Side-chain edits to a minibinder against CyaY

An arginine on a loop marked one edge of this site on the iron-sulfur cluster assembly protein CyaY from Polyangiaceae. Beside it lay a stretch of beta strands, across which an 82-residue minibinder placed its first two helices. Every structure and outcome here came from computation, and none was measured in an experiment.

Target sequence: MTISESEFERVADKELTRLRQALDDSSIEAEVELEMGILSIEFPDGAKYIVNSHRAAKQIWMAADRSAWHFDPDLSTGKWTATKSGDELWSALEGTISKKAGKPFKLAR

Starting binder: SAEELLRAIRILGNVHRRIIERAAAEGASPEEVRGLADFGVENVGLHIQVFKDYIAANGRPELNPDAEQLERDLAVLRRFQQ

A model of the two together, with the target as the first chain:
Amino acid sequence: MTISESEFERVADKELTRLRQALDDSSIEAEVELEMGILSIEFPDGAKYIVNSHRAAKQIWMAADRSAWHFDPDLSTGKWTATKSGDELWSALEGTISKKAGKPFKLAR
Amino acid sequence: SAEELLRAIRILGNVHRRIIERAAAEGASPEEVRGLADFGVENVGLHIQVFKDYIAANGRPELNPDAEQLERDLAVLRRFQQ
């Protein structure tokens, strides 16, 4: 059974909102904005990361540093898993921010 | 709203452009740059199509110039695919 675009949008919006809140609650040194399903993170040096929902693809897409991911939802677990690498969304974002900061970075789940 | 969608697509395009340009400036390989550009063009292009579909569905032809500008902005990203 495929998820509808409407159902996808609600699940994806919830996930992006959770990510935004976790970033706000974190010690990240960046400007974080979430608008119309697009979460952007801008660091003081001008670097930008983006995480957005993609209704037509029924995926969350992320670009950070020199990497890009397409995440599929698993409604039974609530996890979002990259189609190519198997990376989990939250872990992938934590990893990219940790690499940029040069120190461990974790998001409260 | 149309205004919110237009702004969101501009943000998306600007962020992808900044990611691509930064990677190139920092010495990313041509293949890495093309990969980021492919990803950005696909992401932005599909959102522009959503905006164009909105124009058609709601009878808003006065917004066609905005869609044309978004396509011009997208063309900047496409230059990195070469």
């Amino acid at each position: 059974m495929t998820i509808s675009e409407s159902e996808f949008e609600r699940v994806a919006d919830k996930e992006l909102t959770r990510l935004r809140q976790a970033l706000d609650d974190s010690s990240i040194e960046a400007e974080v904005e979430l608008e119309m399903g697009i979460l952007s993170i801008e660091f003081p040096d001008g670097a930008k990361y983006i995480v957005n929902s993609h209704r037509a693809a029924k995926q969350i897409w992320m670009a950070a540093d020199r990497s890009a991911w397409h995440f599929d939802p698993d409604l039974s677990t609530g996890k979002w898993t990259a189609t190519k690498s198997g990376d989990e969304l939250w872990s992938a974002l934590e990893g990219t921010i940790s690499k940029k900061a040069g120190k461990p970075f974790k998001l409260a789940r | 709203s149309a205004e919110e969608l237009l702004r969101a697509i501009r943000i998306l395009g600007n962020v992808h452009r900044r990611i691509i340009e930064r990677a190139a400036a920092e010495g990313a390989s041509p293949e890495e740059v093309r990969g980021l550009a492919d990803f950005g063009v696909e992401n932005v292009g599909l959102h522009i199509q959503v905006f164009k579909d909105y124009i058609a569905a709601n009878g808003r032809p006065e917004l066609n110039p905005d869609a044309e500008q978004l396509e011009r902005d997208l063309a900047v990203l496409r230059r990195f695919q070469q």

In the starting model, binder helix 1 ran from target Met36, past Ile50 and Lys48, to that arginine, Arg66. Helix 2 ran back over target Trp61 toward His54. Each round compared an edited binder with the incumbent, the best design up to that point.

Round 1 put glutamate in place of Ala23 on binder helix 1, and predicted binding was essentially unchanged. The alanine had only grazed target Arg66, whereas glutamate lay against it and formed a salt bridge. Binder Glu32 already paired with that arginine, so another acid may have had little to add. The starting design remained the incumbent.

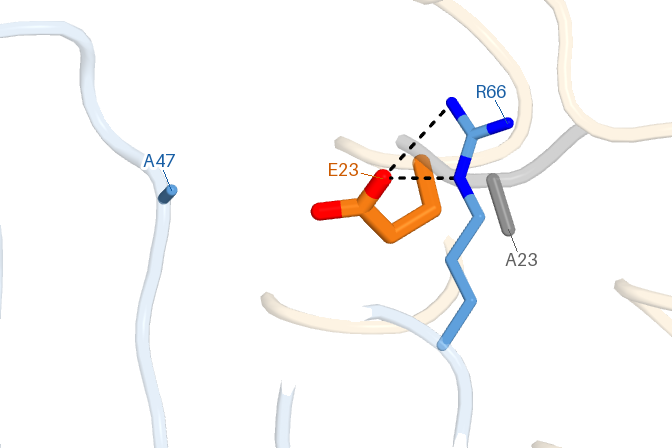
Glutamate (orange) in place of binder Ala23 (gray), with target Ala47 and Arg66 in blue. Here and below, any dashes link polar atoms that lie close in one sampled model; the text counts only contacts that most of the models share.

Leucine in place of Ala8, earlier on helix 1, was predicted to diminish binding and was dropped. It kept the alanine's contact with target Met36 and also reached Ile38, but binder Leu5 lost Met36 and binder Arg18 left target Lys48. The extra bulk may have disturbed how the helix sat.

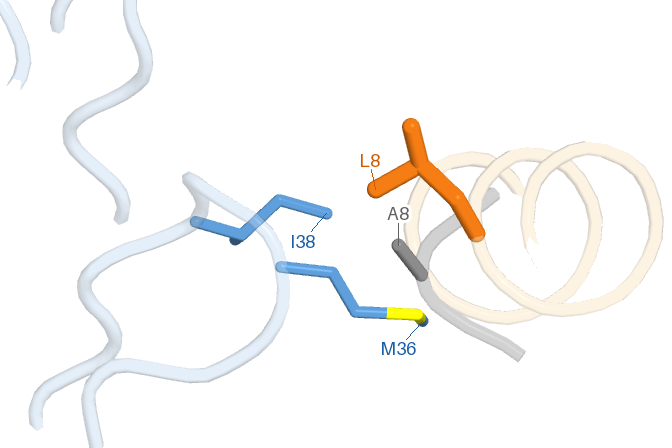
Leucine in place of binder Ala8, beside target Met36 and Ile38.

Round 3 tried tryptophan in place of Ala23, which was predicted to diminish binding sharply. The indole rested on target Asp65 and Arg66 and hydrogen-bonded to the Asp65 backbone, while binder Ala28 lost its contact with Arg66. Since alanine and glutamate both fitted, the ring was probably too large to sit comfortably beside this loop. Alanine stayed.

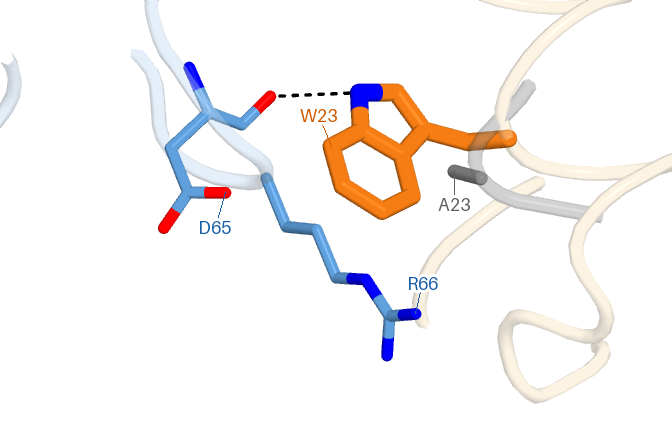
Tryptophan in place of binder Ala23, with target Asp65 and Arg66.

On helix 2, leucine in place of His47 left predicted binding about level. Histidine had only brushed target Asn52 and Ser53. Leucine settled against target His54, and binder Asn43 gained a hydrogen bond to that residue, but the new contacts brought no clear benefit and the incumbent stood.

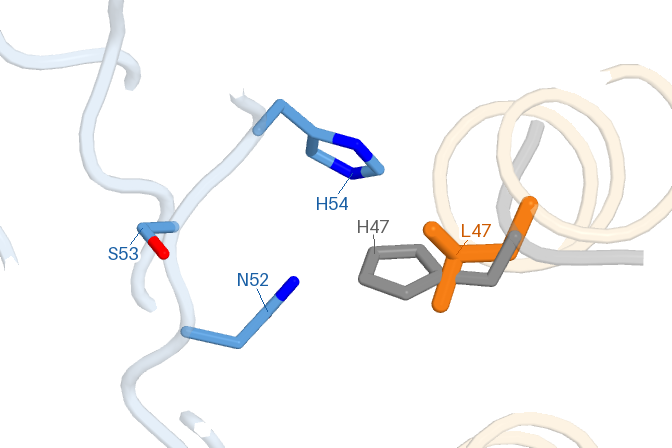
Leucine in place of binder His47, near target Asn52, Ser53 and His54.

Methionine in place of Phe39, also on helix 2, made no appreciable difference to predicted binding. It covered the same target residues as the ring (Trp61, Met62, Ala63, Ala68 and His70) and added Trp69. This patch appeared to accept a large nonpolar side chain, aromatic or not. Phenylalanine was retained.

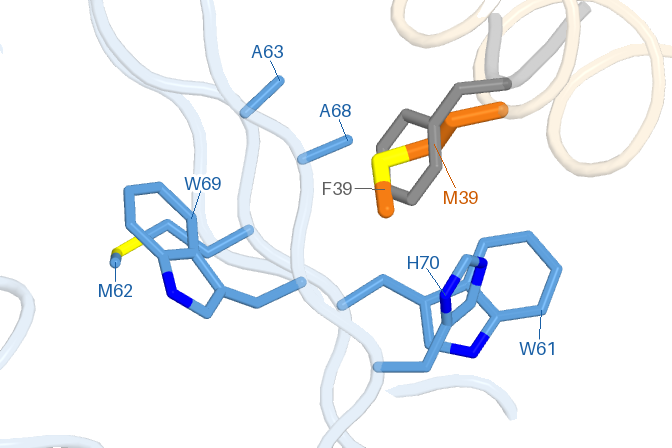
Methionine in place of binder Phe39, with target Trp61 to Ala63 and Ala68 to His70.

Round 6 put glutamate in place of Leu12 on helix 1 and was predicted to diminish binding greatly. Like leucine, it touched target Ile38 and Ile50, and it even added a hydrogen bond to Asn52. The likely cost was stripping water from a carboxylate to press it against isoleucines, which that bond could not repay. The edit was discarded.

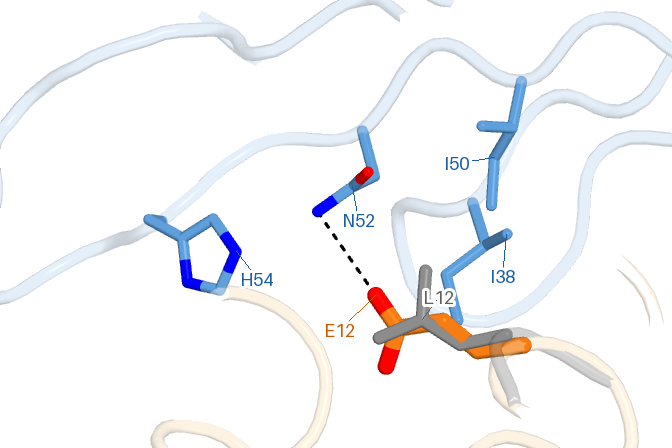
Glutamate in place of binder Leu12, among target Ile38, Ile50, Asn52 and His54.

With tryptophan in place of Asn43 on helix 2, predicted binding diminished steeply. Asparagine had hydrogen-bonded to target Asn52 while leaning on Trp61. Tryptophan spread over target Ile50, Asn52 and Trp61 without that bond, and binder Arg18 and Ile19 came away from target Lys48. Its bulk may have wedged the surfaces apart, and it was not kept.

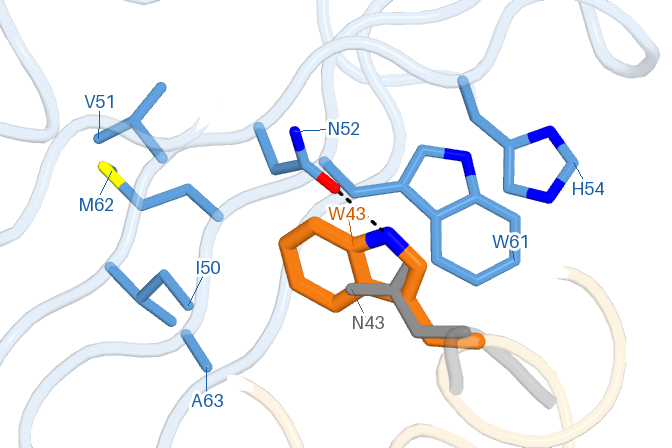
Tryptophan in place of binder Asn43, with target residues including Ile50, Asn52 and Trp61.

Histidine in place of Asn43 was likewise predicted to diminish binding by a wide margin. It preserved both the hydrogen bond to target Asn52 and the Trp61 contact, so a missing bond could not explain both results. Each ring pressed on Asn52 and loosened helix 1 contacts, suggesting that the position needed a compact side chain. Asparagine stayed.

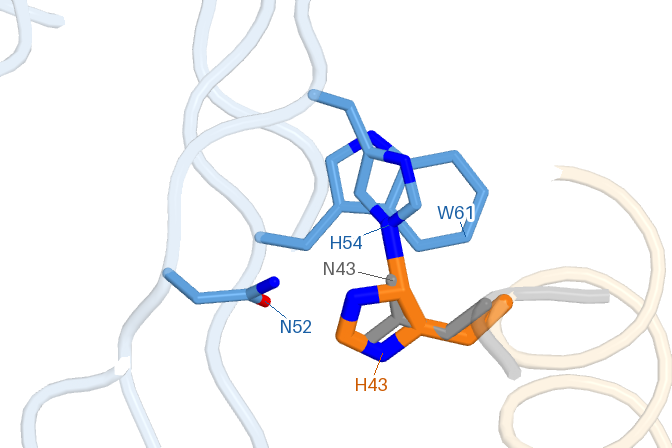
Histidine in place of binder Asn43, with target Asn52, His54 and Trp61.

In round 9, asparagine in place of Leu36 on helix 2 was predicted to diminish binding markedly and was rejected. Leucine had lain against target Arg66, and asparagine exchanged that contact for a hydrogen bond to its backbone. Arginine has a hydrocarbon stem below its charged tip, and a nonpolar partner probably suited it better here.

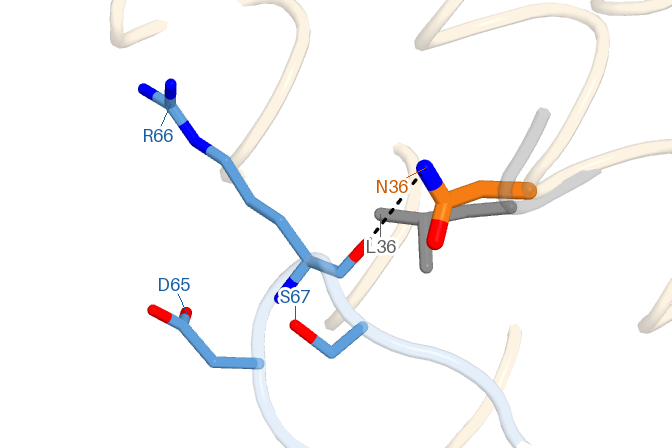
Asparagine in place of binder Leu36, beside target Asp65, Arg66 and Ser67.

Leucine in place of Arg22 on helix 1 was predicted to boost binding, and this variant became the incumbent. Arginine had made a salt bridge and a backbone hydrogen bond with target Asp45, but had also sat near the positive charge of target Lys100. Leucine kept only the contact with target Ala47, while binder Asn43 gained a hydrogen bond to target His54. Less repulsion and a nonpolar neighbour for Ala47 plausibly outweighed the lost bonds.

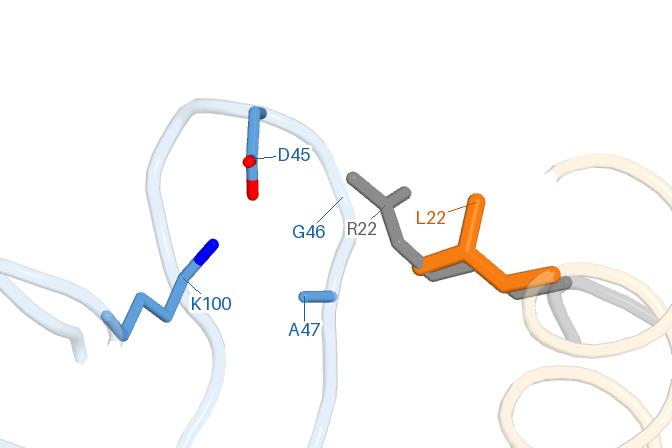
Leucine in place of binder Arg22, with target Asp45, Gly46, Ala47 and Lys100.

With Leu22 carried forward, glutamine in place of Arg18, one turn away, was predicted to diminish binding. In the incumbent, arginine had lain along target Lys48 and hydrogen-bonded to the Gly46 backbone. Glutamine touched Lys48 and bonded to it instead, and binder Ile19 lost target Ala63. Arginine's longer reach may have helped seat the helix, and it was retained.

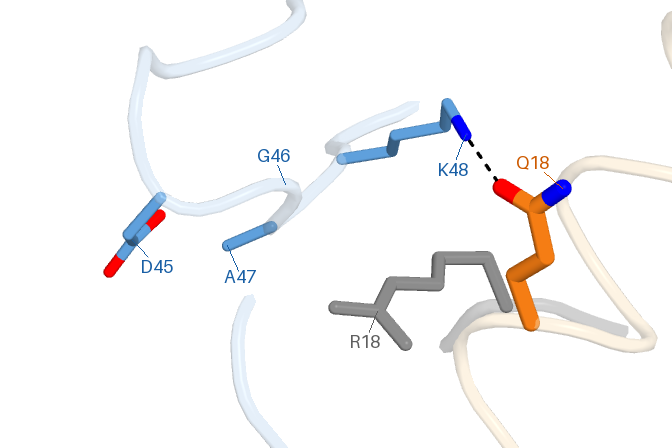
Glutamine in place of binder Arg18, alongside target Asp45 to Lys48.

Valine in place of Ala2, at the start of helix 1, had no real effect on predicted binding and was not adopted. Neither side chain made lasting contact with the target.

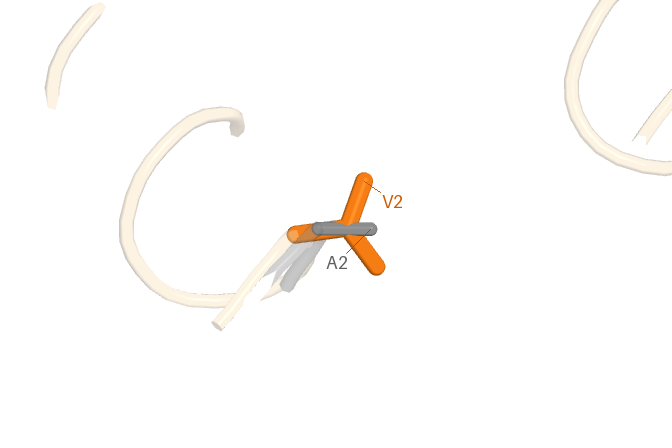
Valine in place of binder Ala2, with no target residue near enough to show.

Round 13 put tyrosine in place of Leu46 on helix 2, an edit predicted to boost binding. Leucine had touched target His54 and Trp61. Tyrosine kept His54, gave up Trp61 and extended to Ala56, touching it and hydrogen-bonding to its backbone. A long ring with a polar tip seemed to suit this edge of the site, even though binder Asn43 lost its bond to His54. The new incumbent carried both Leu22 and Tyr46.

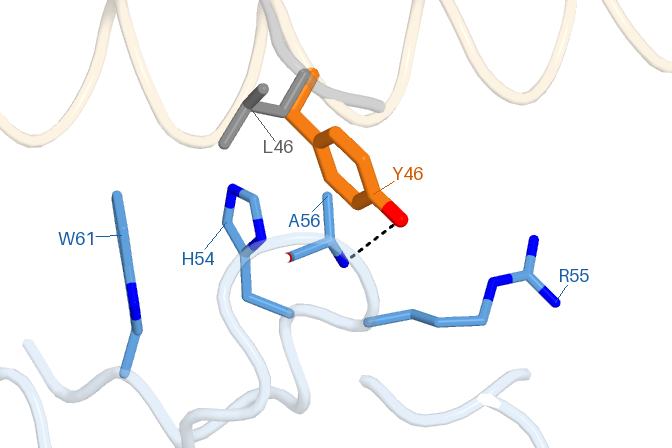
Tyrosine in place of binder Leu46, with target His54, Arg55, Ala56 and Trp61.

Threonine in place of Val15 on helix 1 was predicted to be roughly neutral. It held valine's contacts with target Lys48 and Ile50 but not Tyr49. The two side chains share a branched shape and similar size, which probably explained the tolerance. Valine stayed.

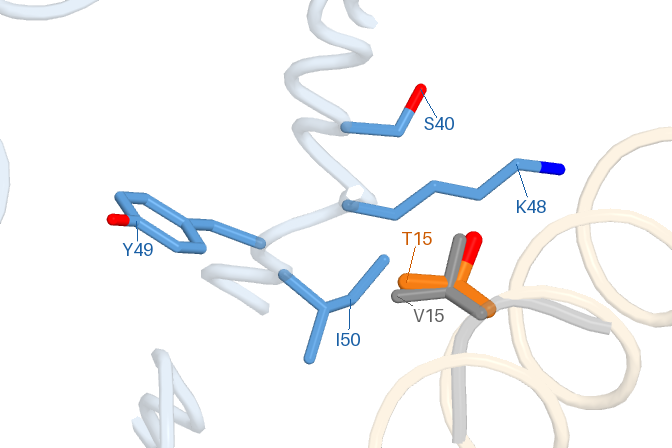
Threonine in place of binder Val15, near target Ser40, Lys48, Tyr49 and Ile50.

Arginine in place of Glu32 on helix 2 was predicted to diminish binding severely and was discarded. The salt bridge with target Arg66 gave way to a hydrogen bond to its backbone. Although binder Glu26 took up a salt bridge with Arg66, binder Arg18 lost its hold on target Gly46 and Lys48. The charge reversal had apparently shifted the binder on the target.

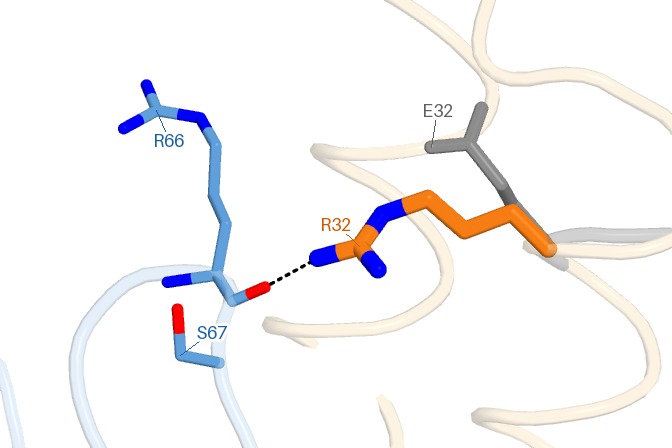
Arginine in place of binder Glu32, with the old binder overlaid on the new pose beside target Arg66 and Ser67.

With glutamate in place of Ile19 on helix 1, predicted binding diminished a great deal. Isoleucine had nestled against target Lys48 and Ala63, and glutamate left both to hydrogen-bond to the Arg66 backbone. Binder Val15, Arg18 and Leu22 also lost contacts, suggesting that the nonpolar side chain had anchored this stretch of helix. The incumbent stood.

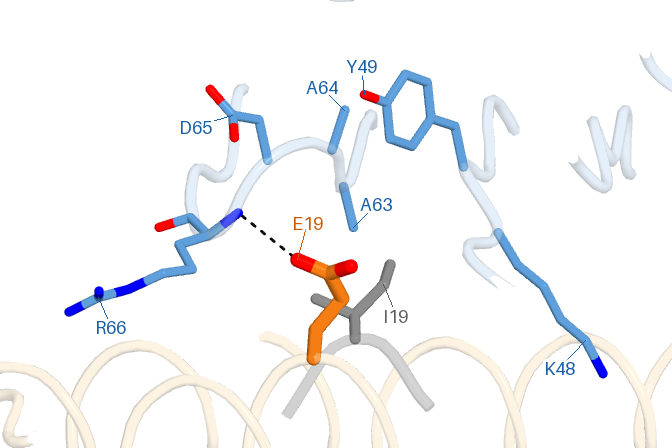
Glutamate in place of binder Ile19, with target Lys48, Tyr49 and Ala63 to Arg66.

Round 17 put glutamine in place of Glu26 at the end of helix 1, and predicted binding hardly moved. The edit removed a negative charge near target Asp65 and preserved the hydrogen bond from the binder backbone to target Arg66. The repulsion may have been weak to begin with, and glutamate was kept.

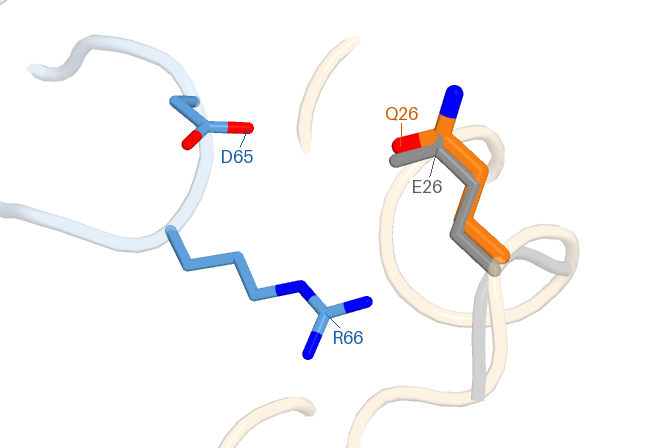
Glutamine in place of binder Glu26, with target Asp65 and Arg66.

The best design of the series had leucine in place of Arg22 and tyrosine in place of Leu46. It was predicted to bind far better than the start, and its interface was modelled with confidence.

Final binder: SAEELLRAIRILGNVHRRIIELAAAEGASPEEVRGLADFGVENVGYHIQVFKDYIAANGRPELNPDAEQLERDLAVLRRFQQ

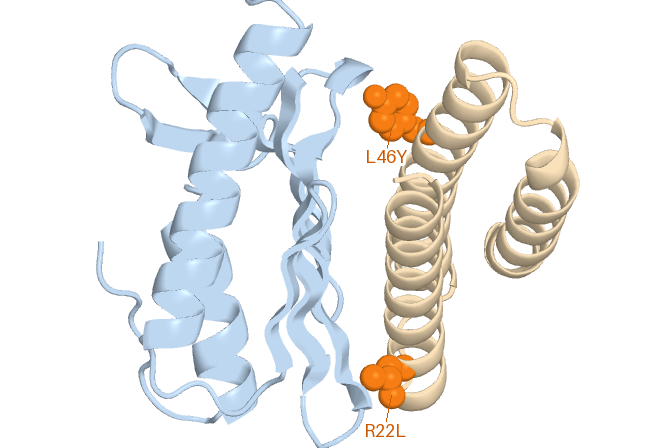
The final complex, with the target in pale blue, the binder in pale orange, and binder Leu22 and Tyr46 as orange spheres.

On helix 1, the predictions favored nonpolar side chains facing the target's strands: Leu12 on target Ile38 and Ile50, Ile19 on target Lys48 and Ala63, and Leu22 on target Ala47. They also preferred a long Arg18 reaching the target's Gly46 backbone. On helix 2, they favored an acid at 32 and leucine at 36 for target Arg66, phenylalanine or methionine at 39 for the target's Trp61 patch, compact asparagine at 43 for target Asn52, and tyrosine at 46 for target His54 and Ala56.

They disfavored acids at binder positions 12 and 19, a positive charge at 32, a small polar residue at 36, extra bulk at 8 and 43, and a large ring at 23. Several of those edits made a new hydrogen bond, yet predicted binding still fell when it came at the expense of nonpolar fit, charge pairing or space.